# Side-chain recognition between a minibinder and GlnR

GlnR is a helix-turn-helix transcriptional regulator of nitrogen metabolism in the Bacillaceae.

The target sequence is: MKSDIPRKQACFPIRVVMDMTSLSARQIRYYEEQGLIKPSRNEGNQRMFSLDDIEKFIEIKSLIKQGVNIAGVKAIFAARQEEEMNHKDY

A 72-residue minibinder, with an acidic N-terminal loop and two helices, starts as: SEDDDDDDDDEDFKMSEAMKKHIKKAKKAAKAFDDAGADDPEAFKKLLEAIREAFEDYQELIAEMKAAAKEG

Computed backbone of the complex, before any changes:
């Protein structure tokens, strides 16, 4: 069925993402600056994040807490980005 | 200095009551995930479920808003 597209639809503003991930606005913007997350902008020019973006934030938090540096996180996400695009294989 | 002045635009962002409930669940699950060392598969799964539910409520809300704008 067609359930793969909504995952990338940007729908949550930064305040909601902060609540869902327990990240600060500065951490979220830092990860955006690092190229790990690329939010969309809504009609009011506000950052909007998708489900996929939020899942990535949670993964980033986990990896950093385990001692992985930003370069390592970038490498992991590059590989996982390809897997997420192909997650329909089962 | 209890100011928290960010680019905060939640006033423009509509939320249903169901969506608010799921966001609160996600917030608690995110804290539990952090407290567990950010490596607990059960806490991670609960967090994703609450976020997915809020996302689905958002999609439904947006569809309703688009339909209302079309009909007047």
């Amino acid at each position: 069925m067609k359930s793969d597209i909504p995952r990338k639809q940007a729908c949550f503003p930064i305040r909601v993402v902060m609540d869902m991930t327990s990240l600060s606005a500065r951490q979220i913007r830092y990860y955006e600056e690092q190229g790990l997350i690329k939010p969309s902008r809504n009609e009011g020019n506000q950052r909007m994040f998708s489900l996929d973006d939020i899942e990535k934030f949670i993964e980033i938090k986990s990896l950093i807490k385990q001692g992985v540096n930003i370069a390592g996180v970038k490498a992991i996400f590059a590989a996982r980005q390809e897997e997420e695009m192909n997650h329909k294989d089962y | 200095s209890e100011d928290d002045d960010d680019d905060d635009d939640d006033e423009d962002f509509k939320m249903s009551e169901a969506m608010k409930k799921h966001i609160k669940k996600a917030k608690k699950a995110a804290k539990a995930f952090d407290d567990a060392g950010a490596d607990d598969p059960e806490a991670f799964k609960k967090l994703l479920e609450a976020i997915r539910e809020a996302f689905e409520d958002y999609q439904e809300l947006i569809a309703e808003m688009k339909a209302a704008a079309k009909e007047g």

The site on GlnR runs from the loop around Phe12, across the helix bearing Val16 and Met20, to the helix bearing Ile58 and Lys61. Its nonpolar side chains are bordered by charged ones.

All structures and outcomes here come from computation, and none has been measured. Every mutation is in the binder, and each mutant is compared with the parent sequence, the best design up to that point.

## 1. Phe13 to Tyr, Phe55 to His

Phe13 to Tyr with Phe55 to His is predicted to weaken binding. In the N-terminal loop, Phe13 rests against target Phe12, Pro13 and Val16, whereas Tyr13 finds no lasting contact. In helix 2, His55 retains target Phe12 and Leu51 but loses Cys11. Both rings become more polar beside a nonpolar surface, and either could be responsible. The parent sequence stays.

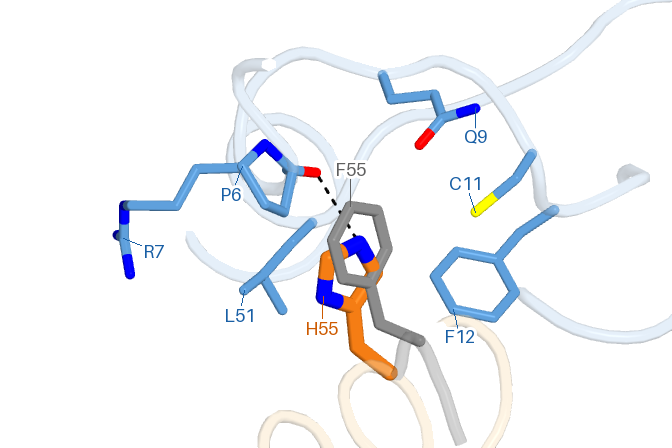
Phe55 to His near target Cys11, Phe12 and Leu51, with the old side chain gray, the new one orange and target residues blue. Here and below, any dashes link polar atoms that lie close in one sampled model; some don't hold up in repeat predictions, and the text doesn't count them.

## 2. Arg52 to Phe, Tyr58 to Asp

The variant carrying Arg52 to Phe and Tyr58 to Asp, both in helix 2, loses predicted affinity. Phe52 removes a positive charge near target Arg7 and meets Ile5, but Asp58 abandons the tyrosine's contact with target Cys11 and Phe12. The binder docks differently, plausibly because a short carboxylate cannot cover that nonpolar patch. Neither mutation is kept.

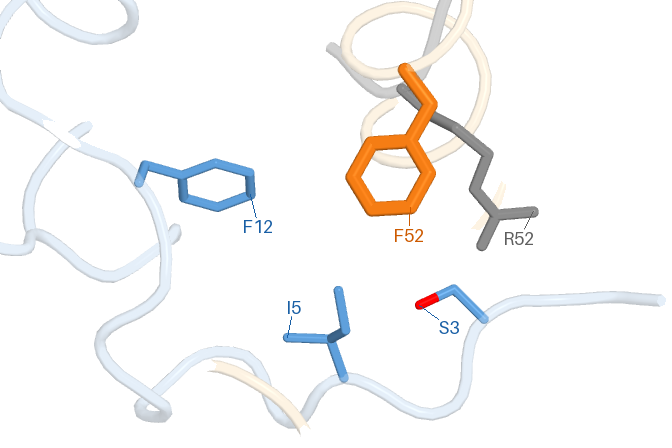
Arg52 to Phe near target Ser3, Ile5 and Phe12, with the old binder laid onto the new pose.

## 3. Ile23 to Tyr, Ala26 to Val

After Ile23 to Tyr and Ala26 to Val in helix 1, the binder is expected to bind more loosely. Ile23 lies on target Val16 and Met20; Tyr23 leaves both and hydrogen-bonds to Asp19. Val26 touches target Met20, as alanine does. The binder shifts, and an exposed hydrogen bond may be poor compensation for nonpolar packing. Both mutations are dropped.

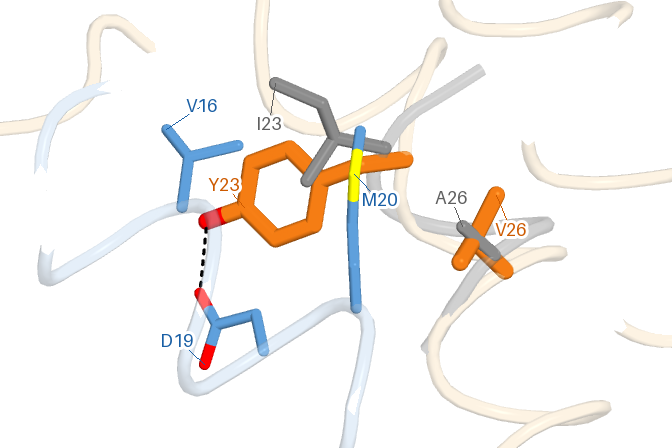
Ile23 to Tyr and Ala26 to Val beside target Val16, Asp19 and Met20.

## 4. Gln59 to Leu

Predicted affinity after Gln59 to Leu is improved. This helix 2 position trades a hydrogen bond to target Gln9 for contact with Pro6, while binder Arg52 comes against target Ile5. Leucine probably suits this nonpolar stretch because burying it costs no hydrogen bonds to water. The mutant becomes the parent sequence.

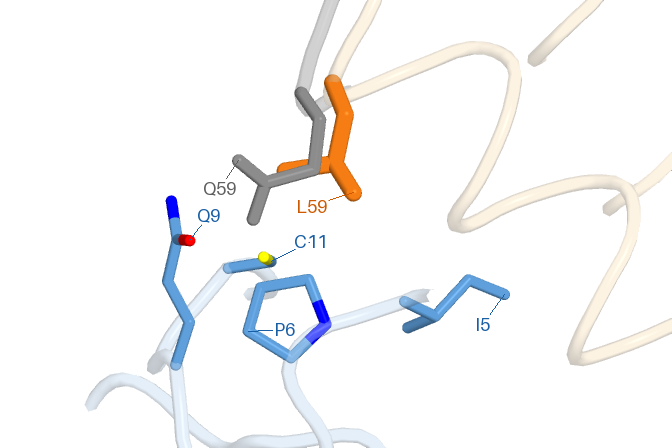
Gln59 to Leu among target Ile5, Pro6, Gln9 and Cys11.

## 5. Asp8 to Val, Ala26 to Met, Asp34 to Trp, Ala38 to Asn

With Asp8 to Val, Ala26 to Met, Asp34 to Trp and Ala38 to Asn, the modelled binder engages GlnR far less readily. Val8, in the N-terminal loop, only grazes the target. In helix 1, Met26 reaches target Phe12, and Trp34 exchanges a salt bridge to target Lys61 for contacts around Thr21. Between the helices, Asn38 loses alanine's hold on target Ser62 and Lys65. The added bulk may displace helix 1, since the pose moves. None is retained.

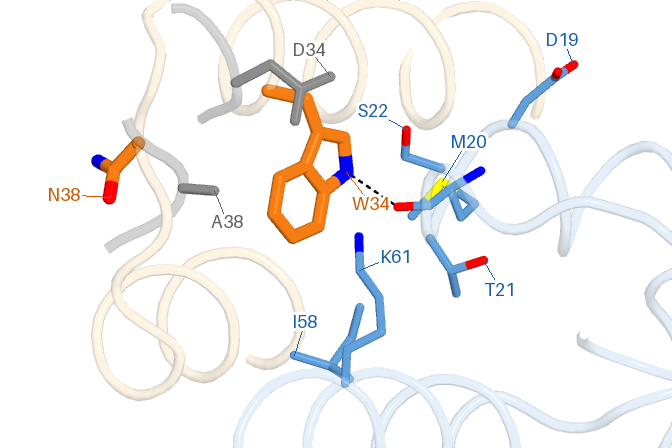
Asp34 to Trp and Ala38 to Asn near target Thr21, Ile58 and Lys61, with the old binder laid onto the new pose.

## 6. Asp8 to Glu, Ala30 to Leu, Phe33 to Glu, Ile51 to Asn

Combining Asp8 to Glu, Ala30 to Leu, Phe33 to Glu and Ile51 to Asn greatly weakens predicted binding. The mutant cannot be placed reliably. In the parent sequence, loop residue Asp8 is free, helix 1 sets Ala30 against target Thr21 and Phe33 against Ile58, and helix 2 sets Ile51 against target Met20 and Ile54. Making two nonpolar contacts polar while enlarging Ala30 could undo this fit. The parent sequence stands.

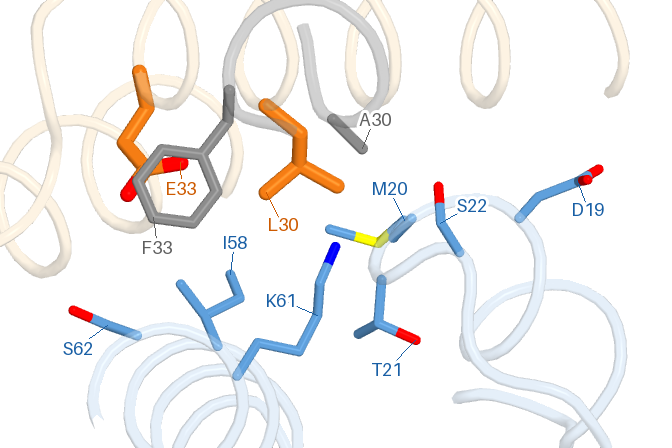
Ala30 to Leu and Phe33 to Glu near target Thr21, Ile58 and Lys61.

## 7. Phe13 to Asp, Ile23 to Glu

The Phe13 to Asp, Ile23 to Glu variant is computed to lose much of its affinity, and its position on GlnR is uncertain. The original side chains, from the loop and helix 1, together cover target Phe12, Pro13, Val16, Met20 and Met48. Carboxylates are costly to strip of water against such a surface, which likely explains the loss. The mutant is discarded.

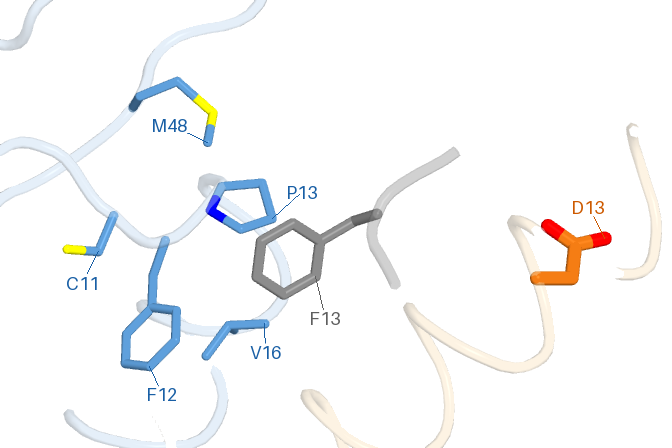
Phe13 to Asp near target Phe12, Pro13 and Val16, with the variant laid onto the earlier design's pose.

## 8. Ala30 to Lys, Asp34 to Glu, Ala38 to Asp, Arg52 to Phe

After Ala30 to Lys, Asp34 to Glu, Ala38 to Asp and Arg52 to Phe, the binder likely binds far more loosely, by prediction. No dependable pose emerges. The mutations alter residues facing target Thr21, Lys61, Ser62 and Ile5, respectively. A long lysine may not fit where Ala30 sits, but the four effects cannot be separated. None carries forward.

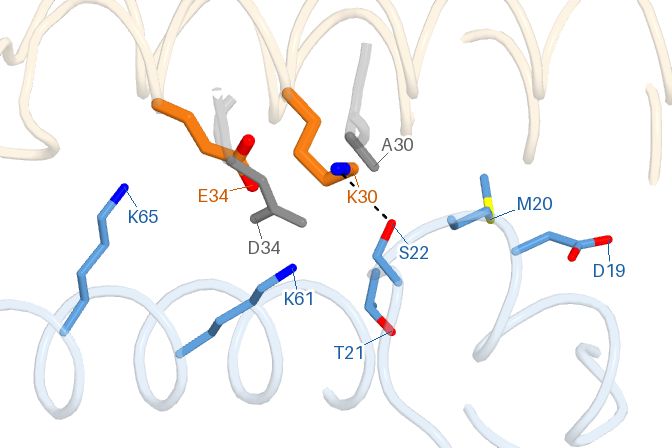
Ala30 to Lys and Asp34 to Glu near target Thr21, Lys61 and Lys65.

## 9. Asp10 to Pro, Phe44 to Lys

With Asp10 to Pro and Phe44 to Lys, computed affinity rises. Pro10 gives up a salt bridge to target Arg15, settles against target Pro13 and Gln46, and may stiffen the loop. In helix 2, Lys44 preserves phenylalanine's contact with target Ile58, adding a salt bridge to Glu59 and a hydrogen bond to Ser62. Its hydrocarbon stem and charged tip seem suited to this boundary. The pair enters the parent sequence, their separate contributions unknown.

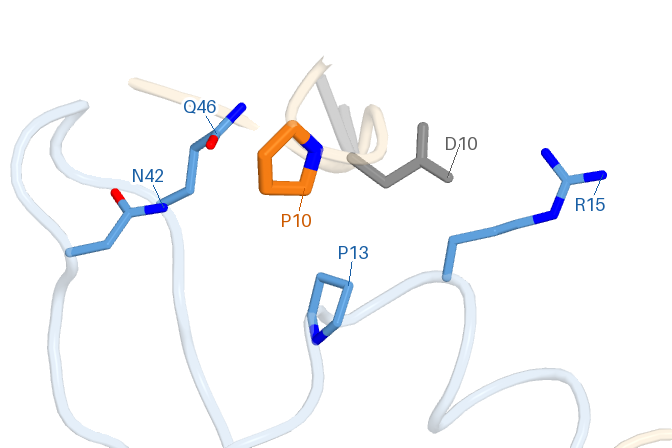
Asp10 to Pro near target Pro13, Arg15, Asn42 and Gln46.

## 10. Asp6 to Asn, Asp7 to Lys, Asp9 to Leu, Ile62 to Gln

Given Asp6 to Asn, Asp7 to Lys, Asp9 to Leu and Ile62 to Gln, the binder is predicted to engage GlnR more readily. In the loop, Asn6 loses a salt bridge to target Arg29, Lys7 merely brushes target Arg15, and Leu9 lies against it, much as the aspartates do. Position 62, in helix 2, remains out of contact. Binder Phe33 regains target Ile58, but the mutated residues' own contacts do not explain the improvement. All four join the parent sequence.

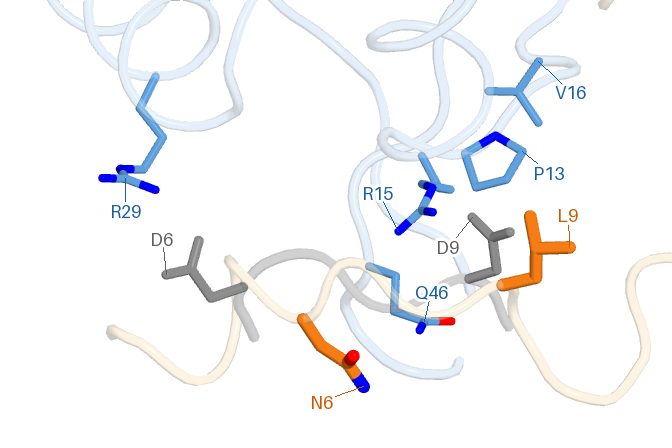
Asp9 to Leu and Asp6 to Asn near target Arg15, Arg29 and Gln46.

## 11. Asp34 to Thr, Leu59 to Gly

Asp34 to Thr with Leu59 to Gly sharply weakens modelled binding. Thr34 touches target Ser62 and Lys65 but forfeits the salt bridge to Lys61. Gly59 has no side chain to cover target Ile5 and Pro6, and may loosen helix 2. The binder shifts, plausibly having lost a hold at each end of the site. Both mutations are rejected.

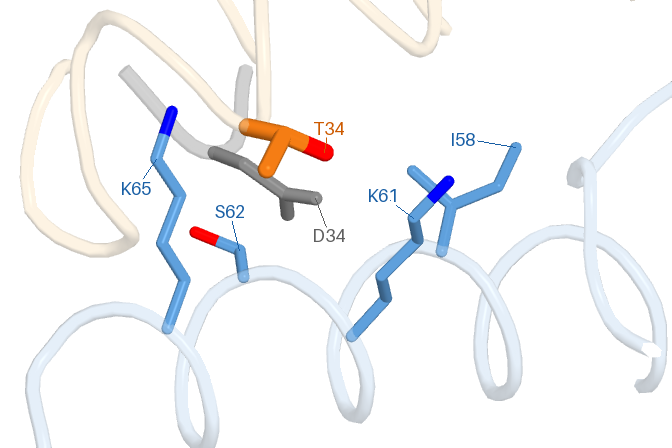
Asp34 to Thr near target Lys61, Ser62 and Lys65, with the old binder laid onto the new pose.

## 12. Asp5 to Glu, Phe55 to His

The variant with Asp5 to Glu and Phe55 to His roughly keeps its predicted affinity. Loop position 5 makes no persistent contact either way. His55 surrenders much of phenylalanine's packing, including target Cys11 and Phe12, but retains Leu51 and hydrogen-bonds to the backbone of Pro6, perhaps in compensation. This casts suspicion on Tyr13 in mutant 1, although the parent sequence there differs. Neither mutation is adopted.

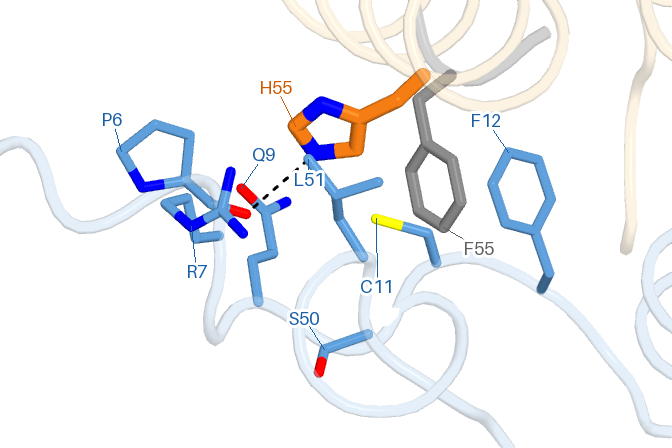
Phe55 to His near target Pro6, Cys11, Phe12 and Leu51.

## 13. Asp5 to Glu

After Asp5 to Glu alone, the binder is expected to bind about as before. The longer side chain now forms a salt bridge with target Arg47, but an exposed ion pair on a flexible loop may be worth little. The result also suggests that His55 is nearly neutral in mutant 12. The parent sequence keeps Asp5.

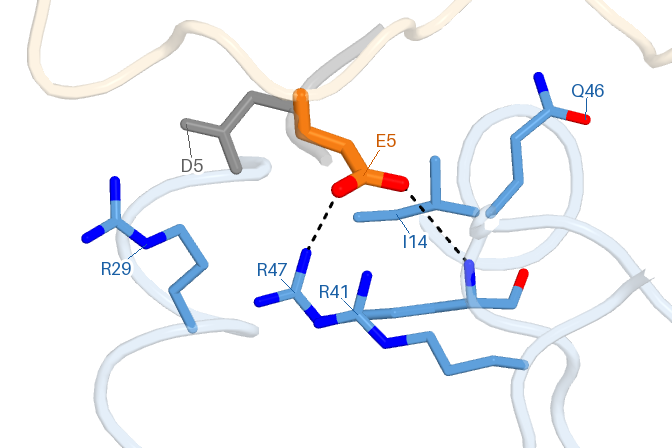
Asp5 to Glu near target Arg29, Arg41 and Arg47.

## 14. Asp4 to Glu, Ala30 to His

Predicted affinity after Asp4 to Glu and Ala30 to His is greatly reduced. Glu4, in the loop, scarcely reaches target Arg29. His30 adds hydrogen bonds to target Lys61 and the backbone of Met20 and Thr21, yet binder Lys27 loses its salt bridge to target Asp19, and binder Phe33 leaves Ile58. The ring probably crowds a close approach that alanine permits. Neither is kept.

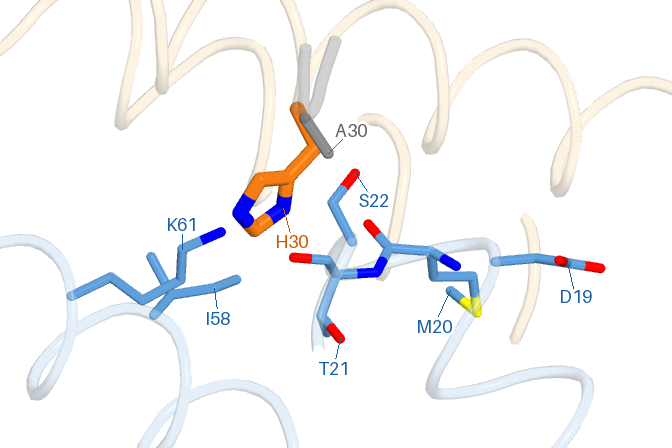
Ala30 to His among target Met20, Thr21 and Lys61.

## 15. Phe13 to Met, Leu48 to Phe

With Phe13 to Met and Leu48 to Phe, the modelled binder engages GlnR less readily. Met13 retains target Phe12 but loses Pro13. In helix 2, Phe48 meets target Glu55 and Ile58, as leucine does, while binder Phe33 loses Ile58 and binder Ile23 loses Met20. Both replacements are nonpolar, so shape appears to matter too. The parent sequence remains.

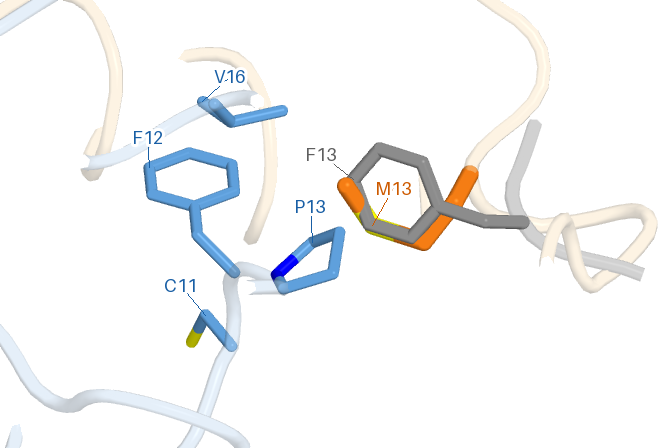
Phe13 to Met beside target Cys11, Phe12, Pro13 and Val16.

## 16. Phe13 to Trp, Ala30 to Tyr, Phe55 to Leu, Tyr58 to Asp

Together, Phe13 to Trp, Ala30 to Tyr, Phe55 to Leu and Tyr58 to Asp severely weaken predicted binding. Trp13 leaves target Phe12 for Arg15 and Val16, Leu55 covers less surface, and Asp58 again loses target Cys11 and Phe12. Tyr30 hydrogen-bonds to target Lys61, but the pose shifts and the salt bridge to target Asp19 breaks. Uncovering Phe12 and crowding Thr21 may both contribute. All four are set aside.

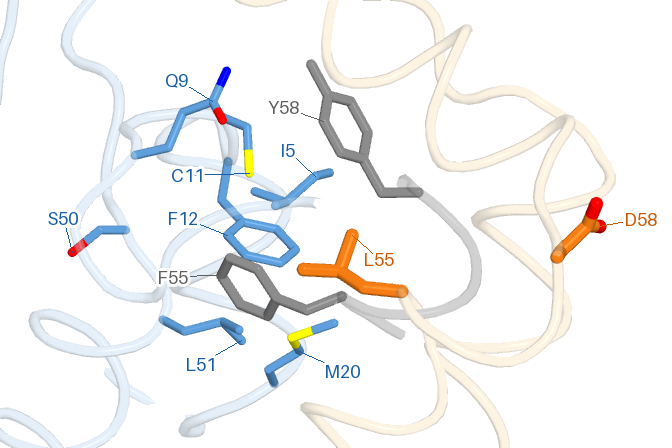
Phe55 to Leu and Tyr58 to Asp near target Ile5, Cys11, Phe12 and Leu51.

## 17. Asp4 to Glu, Asp5 to Glu, Ala43 to Val, Phe55 to Tyr

The variant bearing Asp4 to Glu, Asp5 to Glu, Ala43 to Val and Phe55 to Tyr has about the same computed affinity. The loop glutamates and Val43, in helix 2, stay clear of GlnR. Tyr55 preserves most of phenylalanine's packing and hydrogen-bonds to the backbone of target Pro6 and Gln9, though binder Lys44 loses its salt bridge. The apparent tolerance of Glu4 points to His30 as the liability in mutant 14. The parent sequence is unchanged.

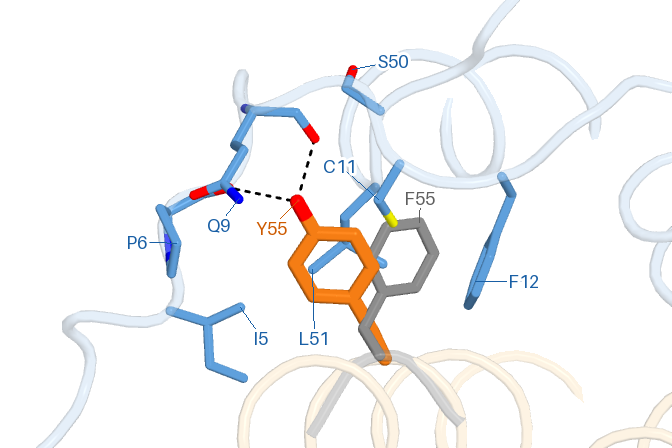
Phe55 to Tyr among target Pro6, Gln9, Cys11, Phe12 and Leu51.

## What GlnR asks of a binder

The best design is mutant 10, which carries Asp6 to Asn, Asp7 to Lys, Asp9 to Leu, Asp10 to Pro, Phe44 to Lys, Gln59 to Leu and Ile62 to Gln. It is predicted to bind far better than the starting design, with a confidently modelled interface.

Its sequence is: SEDDDNKDLPEDFKMSEAMKKHIKKAKKAAKAFDDAGADDPEAKKKLLEAIREAFEDYLELQAEMKAAAKEG

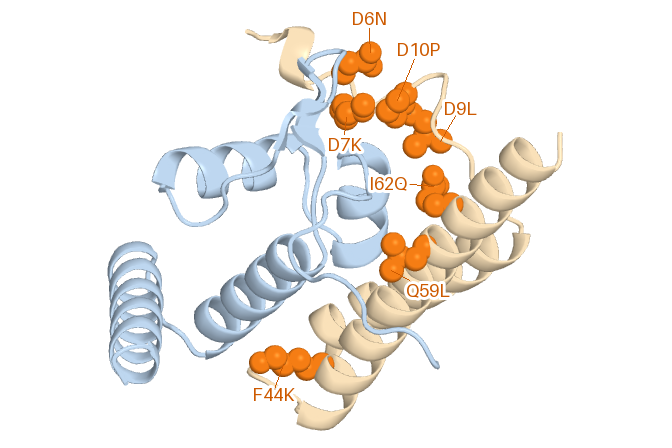
The final complex, with the target pale blue, the binder pale orange and side chains that differ from the start as orange spheres.

The predictions favor a broad nonpolar face on the binder. Phe13 and Tyr58 flank target Phe12, Ile23 and Ile51 cover target Met20, Phe33 and Leu48 meet target Ile58, and Leu59 covers target Ile5 and Pro6. Binder position 55 accepts Phe, Tyr or His, the latter two finding backbone partners. Position 30 appears to need a small side chain, since every mutant enlarging it fares far worse.

At the rim, the predictions favor complementary charges: binder Lys27, Asp34 and Lys44 opposite target Asp19, Lys61 and Glu59. Pro10 and Leu9 belong to improving combinations, while lengthening the acids at binder positions 4 and 5 offers no evident benefit.

Most of these preferences are inferred from combined mutations. They argue against placing carboxylates on the nonpolar face, replacing binder Phe13, crowding target Thr21, or adding hydrogen bonds at the expense of the surrounding fit.